# Nanobody variants against a putative oxoacyl-[acyl carrier protein] reductase

Our target was a putative oxoacyl-[acyl carrier protein] reductase from Enterobacterales.

Target sequence: MNMLNHKMFFFKRNFLLNKYILITGATDGIGKEAAITYAKYGANVILLGKSKKKLVQIKRQIEKNNSNTIVYILVINLESFNHNQYKLIFKQIKNKVPYLHGLLNNAGILGKIDPIIKQKPKIWKKVINVNLNGSFMITQTFLPLILKAKNPSIIFTTSGTTPNGRANWGPYAISKFAIEGFMKVLSAEYPSSKLRVNCINPGSIKTKMRKIAFPTENNYALMQPKDIMYFYLYLMSNISKNKTGIRFDVKKLVKFIFN

Starting nanobody, numbered sequentially along the chain: QVQLQESGGGLVQPGGSLRLSCAASGFTFSDDMMSWVRQAPGKGLEVVSDIFTDGSATYYADSVRGRFTISRDNAKNTLYLQMNSLKPEDTAVYYCAKQDFDNSGDLIMYRGPGTQVTVSS

A model of the two together, with the target as the first chain:
């Protein structure tokens, strides 16, 4: 990990200029930090989330620090089974954005940490609907704009609950296995020259979701969302133009290969 | 198959200069960020310098900033490190490296056999 931290400096501050990136789950945590980071490097950002109030606060923060950045807000409740909401958010954007260079599918909810035998079906369905079906619907809805971009990139946030699973993480873990499957399927449908599709396991990051899952954990030992932004920039850059169908694990050790 | 071959190391007195070269083949050199890394006796690997694909951006470790200059010639598939004002603590094996991600998402460092730099009176 230390070998990658300094590589943030390689990205020119304008390398995302005139590009539009949609971030789901943009109201806190990794999604918020990614939105701020993409804007810092010149991108126009589309912030998608449940809370209009929080989205407006982030929009103002980005605009204050990046005077030339366009910030759009899409308010949507991914818990809802109302499929018309996706048509509505597409209509809000389709005439304002010529193409979508990137999509970060980061929205998710934890649900209940309980053994499978105790998982309640209503909570199970809600988690699957937000984490999996929501990601599918957002991706499908915006894919026409994504495919118009040069070298577009779709990123899915996964977790350390894969590939082995984790006891008591029920629908959350299941949803992340399914998201990785969705990523693999979608990446196989396109050559990397037309669309790159990857996922990132961000690891143990100081976020509100992490605090809920591990309330007694020492939070000072955790990396913050800003510490892993290299991966989010890398996958939106031309350096990764040939990388598709890959699960990136932020915590993996460096392998050495000698000639 | 990725091949990297360093050259230009040797024995030099403190304050002296050396220029390291790295011949690269088996991959599209101009598509990759390149690095010089070093390993001093009994120490771990240290990233000395990195350079972007077209040479437009560089990074230097604090220990070498202002003394070392990384450059690349994409037409010749060659990476360089100009080392000036050398100090005994610069004594190390210097490796030319490229970093990539494999199909499992693991960070891979390809590097050559290295070239020894010894700075001694």
């Amino acid at each position: 990990m230390n070998m990658l931290n300094h590589k943030m400096f390689f990205f020119k501050r304008n390398f995302l200029l005139n590009k539009y990136i949609l971030i789901t789950g943009a109201t806190d945590g990794i999604g918020k930090e990614a939105a701020i980071t993409y804007a810092k490097y010149g991108a126009n950002v589309i912030l998608l989330g449940k809370s209009k109030k929080k989205l407006v606060q982030i929009k103002r923060q980005i605009e204050k620090n990046n005077s030339n950045t366009i910030v759009y807000i899409l308010v949507i409740n991914l818990e809802s089974f109302n499929h018309n909401q996706y048509k509505l958010i597409f209509k809000q954007i389709k005439n304002k954005v010529p193409y979508l260079h990137g999509l970060l599918n980061n929205a998710g909810i934890l649900g209940k940490i309980d053994p499978i035998i105790k998982q309640k079906p209503k909570i199970w369905k809600k988690v699957i609907n937000v984490n999996l079906n929501g990601s599918f619907m957002i991706t499908q809805t915006f894919l026409p704009l994504i495919l118009k971009a040069k070298n577009p990139s779709i990123i899915f946030t996964t977790s350390g609950t894969t590939p082995n699973g984790r006891a008591n993480w029920g629908p959350y873990a299941i949803s992340k296995f399914a998201i990785e499957g969705f990523m693999k399927v979608l990446s196989a449908e396109y050559p990397s020259s037309k669309l790159r599709v990857n996922c990132i396991n961000p690891g143990s990051i100081k976020t509100k979701m992490r605090k809920i899952a591990f309330p007694t954990e020492n939070n000072y030992a955790l990396m913050q969302p800003k510490d892993i932004m290299y991966f989010y920039l890398y996958l939106m850059s031309n350096i990764s133009k040939n990388k598709t169908g890959i699960r990136f694990d932020v915590k993996k050790l460096v392998k050495f290969i000698f000639n | 198959q990725v091949q990297l071959q360093e050259s230009g190391g040797g024995l030099v007195q403190p304050g002296g200069s050396l220029r390291l070269s790295c011949a690269a083949s088996g991959f599209t050199f101009s598509d990759d960020m390149m690095s010089w890394v070093r390993q001093a006796p009994g120490k771990g690997l240290e990233v000395v310098s990195d350079i972007f694909t077209d040479g437009s951006a560089t990074y230097y470790a604090d220990s070498v900033r202002g003394r070392f200059t990384i450059s690349r010639d994409n037409a010749k598939n060659t990476l360089y490190l100009q080392m000036n004002s050398l100090k005994p603590e610069d004594t190390a094996v210097y490796y030319c490296a490229k970093q990539d991600f494999d199909n499992s998402g693991d960070l891979i460092m390809y590097r050559g056999p290295g070239t020894q730099v010894t700075v001694s009176s």

Every structure and every effect on binding here was computed, not measured.

## F101→M/S104→R

We began in the nanobody's CDR3. F101 lay against target F231, Y234 and F248 and made a backbone hydrogen bond to target K243, while binder S104 only grazed target I246, R247 and K252.

By the model, this candidate was less likely to bind than the starting design, which remained our reference. It could not be placed reliably. Methionine may have suited the aromatic cluster less well than a ring did, but the arginine could also have been responsible.

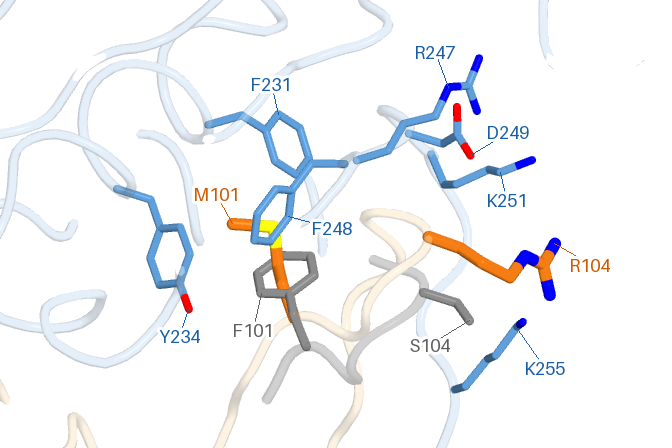
F101→M/S104→R near target F231, Y234, R247 and F248, with old side chains gray, new ones orange and target residues blue. Throughout, dashed lines are the polar contacts of just the one model drawn; the discussion ignores those that don't recur across predictions.

## S56→A

In CDR2, S56 made only glancing contact with target K12. Removing its hydroxyl was predicted to be harmful, and we kept the serine. No dependable complex emerged, and so faint a contact did not explain the loss.

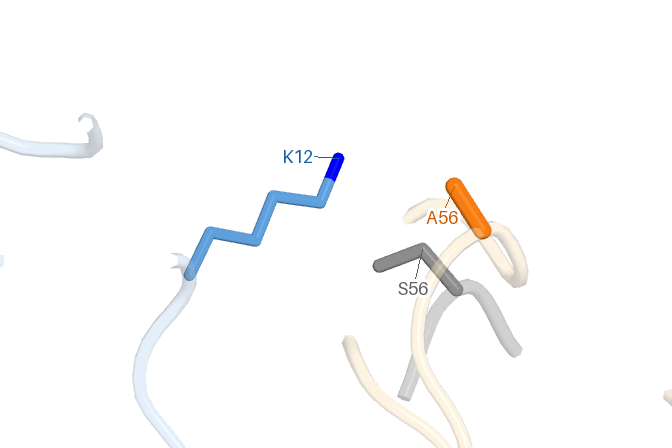
S56→A beside target K12.

## D32→Y/F52→Y

Next came two tyrosines. D32 in CDR1 had no consistent partner, whereas F52 in CDR2 rested against target F10 and I239.

The modelled interface improved, and this candidate became the reference. Binder Y52 kept both contacts, as its shared ring would suggest, and Y32 still had no steady partner. Elsewhere, binder F101 gained target Y230, and binder D50 stopped packing against target H6. Neither substitution could be credited alone.

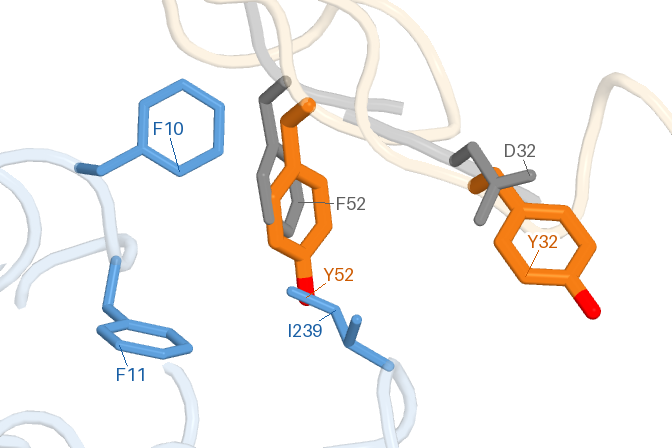
D32→Y/F52→Y with target F10, F11 and I239.

## T58→I

T58 in CDR2 just brushed target F10. With isoleucine there, the modelled interface deteriorated, so the reference stood. The new side chain made no lasting target contact, which left the cause unclear.

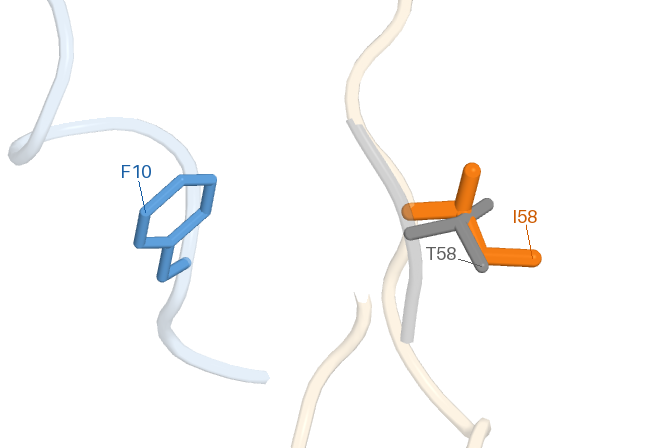
T58→I beside target F10.

## D50→I/Y52→W/G105→L/L107→Y

In CDR2, D50 hydrogen-bonded to target H6 and touched F10, and binder Y52 met target F10 and I239. In CDR3, G105 skimmed target residues 246 to 249. Binder L107 sat against target L4 and V254 and paired its backbone with target K255.

Together these substitutions were predicted to be very harmful, and we dropped them. The model found no convincing arrangement. Extra bulk beside the target's strands, or the removal of a polar partner for H6, may have contributed.

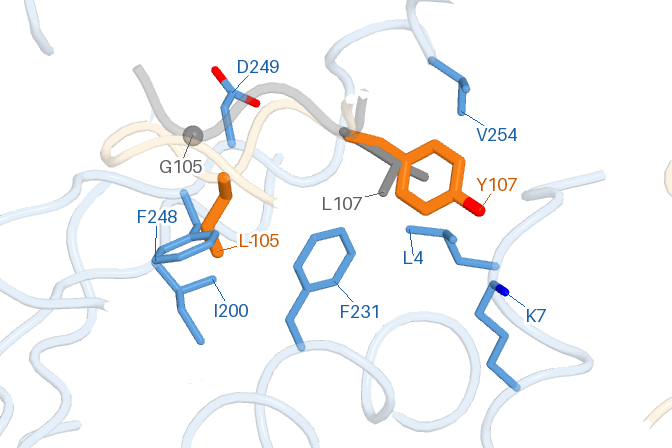
G105→L/L107→Y, laid onto the reference's pose, near target L4, F248, D249 and V254.

## M33→Q

M33 in CDR1 leaned on target F10 and I239. Glutamine made the nanobody more likely to bind, by the model, and gave us a new reference.

Q33 nestled against target F9 and F10 and hydrogen-bonded to the F10 backbone. That probably explained the gain: glutamine has about methionine's reach, but its amide can pair with a loop's exposed backbone. Other contacts shifted too, with binder V47 reaching target H6 and binder Q99 losing its hydrogen bond to target K7.

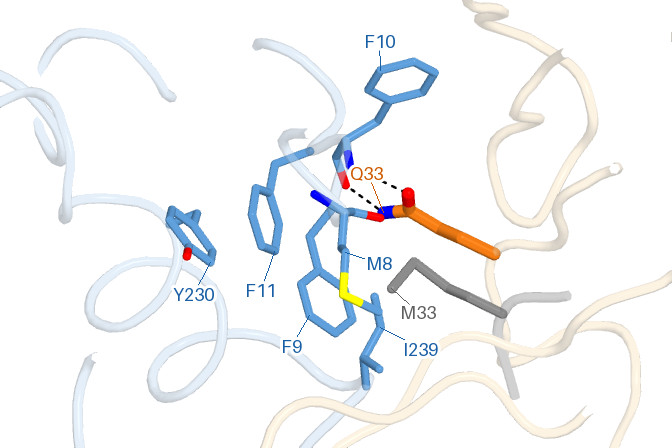
M33→Q among target M8, F9, F10 and I239.

## T53→G

T53 in CDR2 had only a marginal contact with target I239. When its side chain was removed, the modelled interface deteriorated sharply, and the reference kept threonine.

G53 had no steady partner. Binder Y52 gained a hydrogen bond to the target F10 backbone, while framework V37 and V47 lost target F256 and M3, respectively. Perhaps a looser loop, still carrying a bulky tyrosine, settled in a way that cost framework packing.

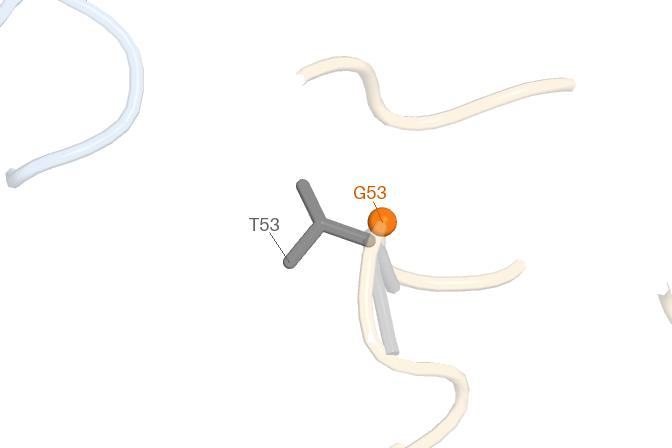
T53→G, with the earlier binder laid onto the new pose and no target residue near enough to draw.

## D100→M

Back in CDR3, D100 formed a salt bridge with target K243. Methionine was predicted to be harmful and was not retained.

M100 scarcely reached the lysine, so the lost polar pairing was a likely cause. Binder D50 also lost its hydrogen bond to target H6, and binder Y59 and Q99 lost packing against target H6 and M8, respectively.

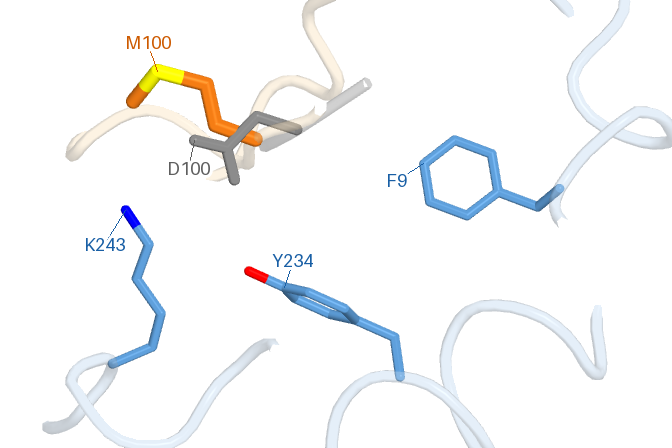
D100→M near target F9, Y234 and K243.

## Q33→L/D100→N/N103→Y/D106→Q

Binder Q33 held target F9 and F10, including the F10 backbone. In CDR3, D100 formed a salt bridge with target K243, N103 grazed target I246, and D106 paired with target K251 and K255.

This candidate was far less likely to bind, by the model, and we set it aside. Binder L33 kept only target F9, and Y103 remained peripheral. Binder N100 and Q106 hydrogen-bonded to target K243 and the L253 backbone, respectively, but the salt bridges were gone, as was the one from binder D102 to target K255. Losing both charge pairing and the amide at position 33 plausibly added up.

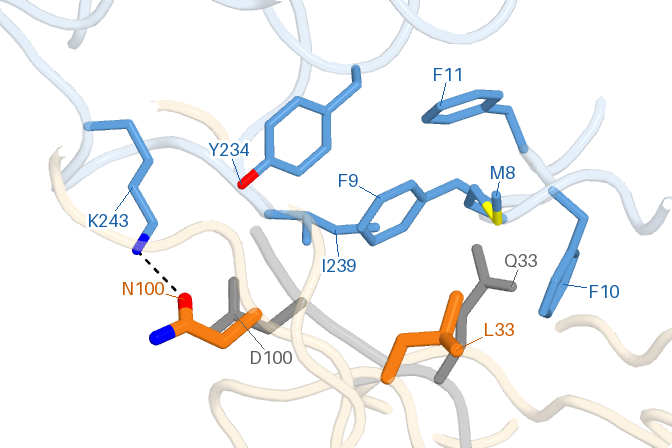
Q33→L/D100→N near target F9, F10, Y234 and K243.

## D54→V/I108→E

D54 in CDR2 made a salt bridge with target K12, and I108 in CDR3 lay along target K255 and I257.

The modelled interface deteriorated severely, leaving the reference unchanged. Without a trustworthy structure, we could only infer the reason: valine could not pair with lysine, and glutamate put a charge where a hydrophobic side chain had packed.

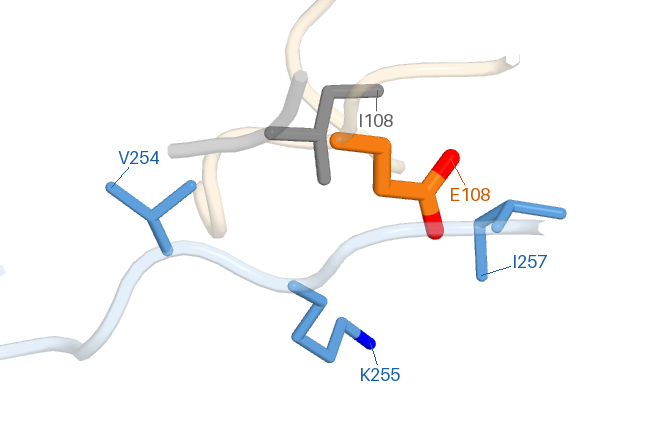
I108→E beside target V254, K255 and I257.

## D50→N/F101→M

Binder D50 hydrogen-bonded to target H6 and touched F10. Binder F101 now sat among target F9, F231, Y234 and F248.

The pair was predicted to be strongly harmful, and we discarded it. As with the earlier methionine at 101, no reliable placement emerged. That cast suspicion on losing the ring, although asparagine's share was unknown.

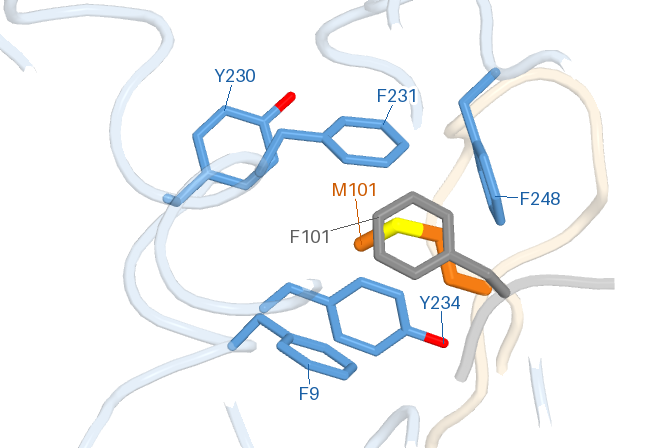
F101→M among target F9, Y230, F231, Y234 and F248.

## T58→V/F101→W

Here binder F101, in that same aromatic cluster, received a larger ring, while T58, at the edge of target F10, became valine.

By the model, binding became much less likely, and neither change was kept. The complex was too uncertain to read. Tryptophan may have been the wrong shape for the cluster, but it was not tested alone.

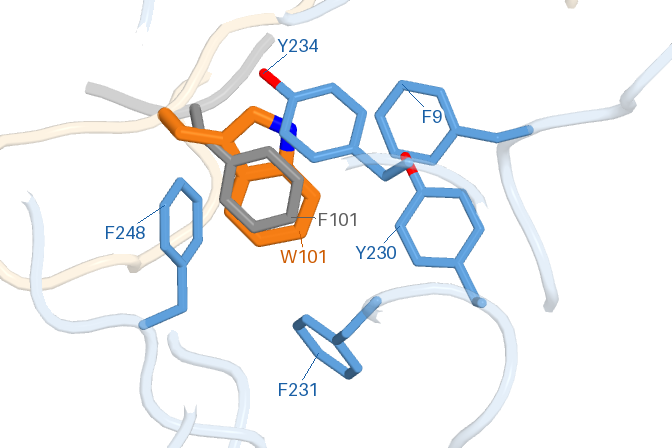
F101→W among target F9, Y230, F231, Y234 and F248.

## D31→Y/F101→L

D31 in CDR1 formed a salt bridge with target K241, and binder F101 still occupied the target's aromatic cluster.

The modelled interface deteriorated greatly, so the reference held. No credible binding geometry was found. Leucine is hydrophobic but lacks a flat aromatic face, which may have mattered alongside the removal of the CDR1 charge.

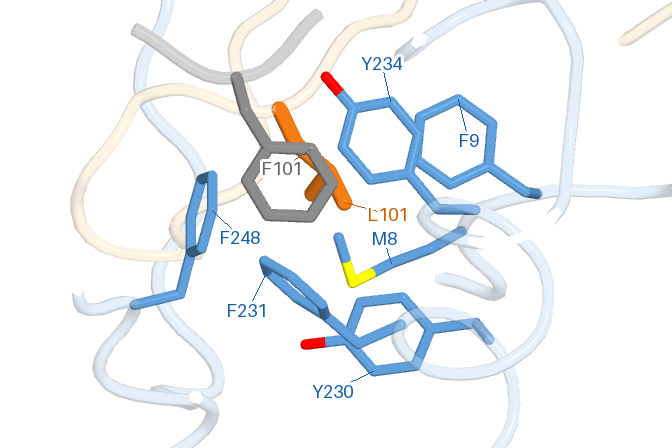
F101→L near target F9, F231, Y234 and F248.

## Y52→A/T53→G

Binder Y52 spread across target F10, F11 and K12, and its neighbour T53 lightly touched target I239. Shrinking both was predicted to be helpful, and this candidate became the reference.

A52 retained target F10, while G53 had no stable contact. Binder Q33 gained a hydrogen bond to the target M8 backbone, and binder Y59 also reached M8. The framework traded contacts with target M3 for one with L4, and binder D31 lost its salt bridge to target K241. Since T53→G alone had been very harmful in the model, the alanine made the difference, perhaps by giving the flexible loop room to settle.

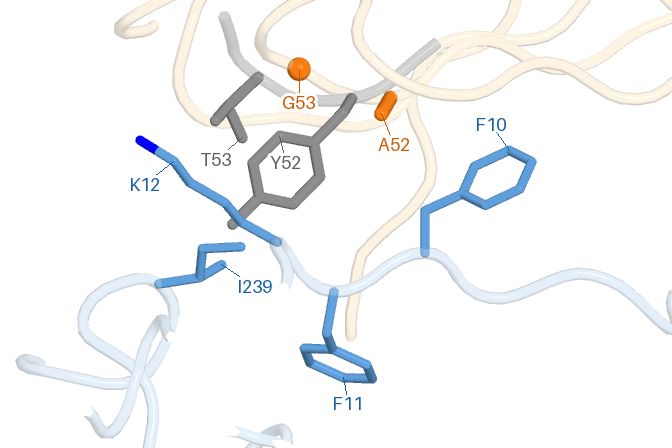
Y52→A/T53→G near target F10, F11, K12 and I239.

## T58→I/S104→D/M109→Q/Y110→I

Binder T58 brushed target F10, S104 skimmed target I246 and R247, and Y110 hardly reached target I257 and N259. Binder M109 was more engaged, touching target L4, H6, V254 and F256 and pairing its backbone with K255 and I257.

The modelled interface improved, and we carried all four substitutions forward. I110 now packed against target I257 and N259. Q109 kept the backbone pairing and all its packing partners except target H6, while I58 and D104 stayed marginal. Binder D31 gained target I239 and a salt bridge to K12.

Isoleucine favors strands and may have suited this paired segment, but no substitution was isolated here. T58→I, predicted to be harmful on an earlier reference, may simply have been tolerated or outweighed.

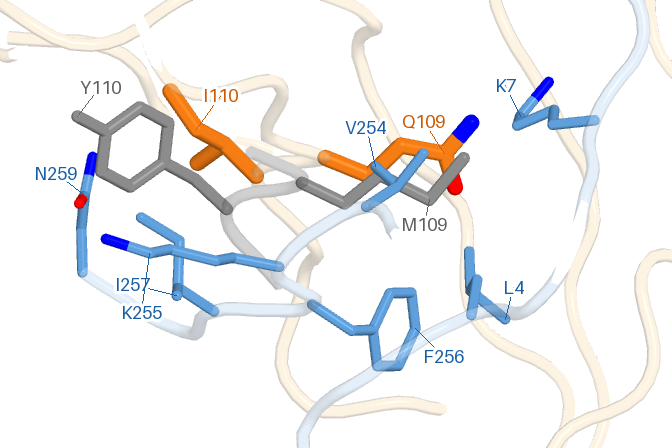
M109→Q/Y110→I along target V254, K255, F256, I257 and N259.

## The final design and what this target wants

That last candidate was the best overall and, by the model, far more likely to bind than the start. It carried D32→Y/M33→Q/F52→A/T53→G/T58→I/S104→D/M109→Q/Y110→I, and its complex was predicted with confidence.

Final sequence: QVQLQESGGGLVQPGGSLRLSCAASGFTFSDYQMSWVRQAPGKGLEVVSDIAGDGSAIYYADSVRGRFTISRDNAKNTLYLQMNSLKPEDTAVYYCAKQDFDNDGDLIQIRGPGTQVTVSS

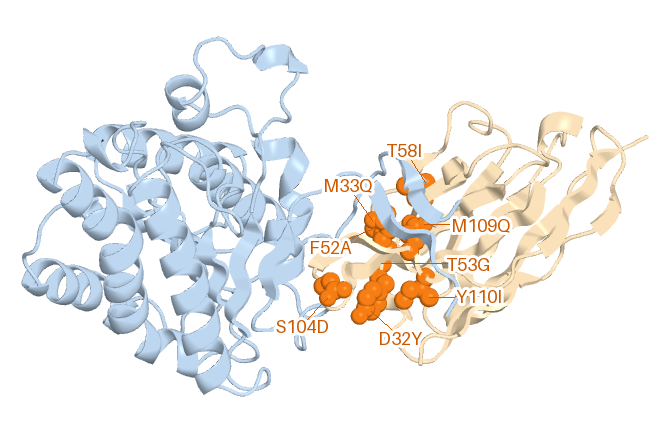
The whole final complex, with the target pale blue, the binder pale orange and side chains that differ from the start as orange spheres.

The predictions favored a CDR3 with phenylalanine at 101, seated among target Y230, F231, Y234 and F248. Binder positions 107, 109 and 111 paired their backbones with target K255 and I257, supported by hydrophobic side chains at 107, 108 and 110 and by framework packing around target L4 and F256. Aspartates at 102 and 106 met the target's lysines, and D100 kept a polar partner, finally target Y234.

At the target's N-terminal loop, the predictions favored glutamine at binder position 33, bonding to the backbone of target M8 and F10, with binder D31 and D54 facing target K12 and R13.

They argued against neutralizing the CDR3 aspartates, trimming S56 to alanine, or placing glycine at 53 beside tyrosine at 52. Replacing F101, enlarging 105 and 107, and putting a charge at 108 also looked unfavorable, though each was tested only alongside other substitutions.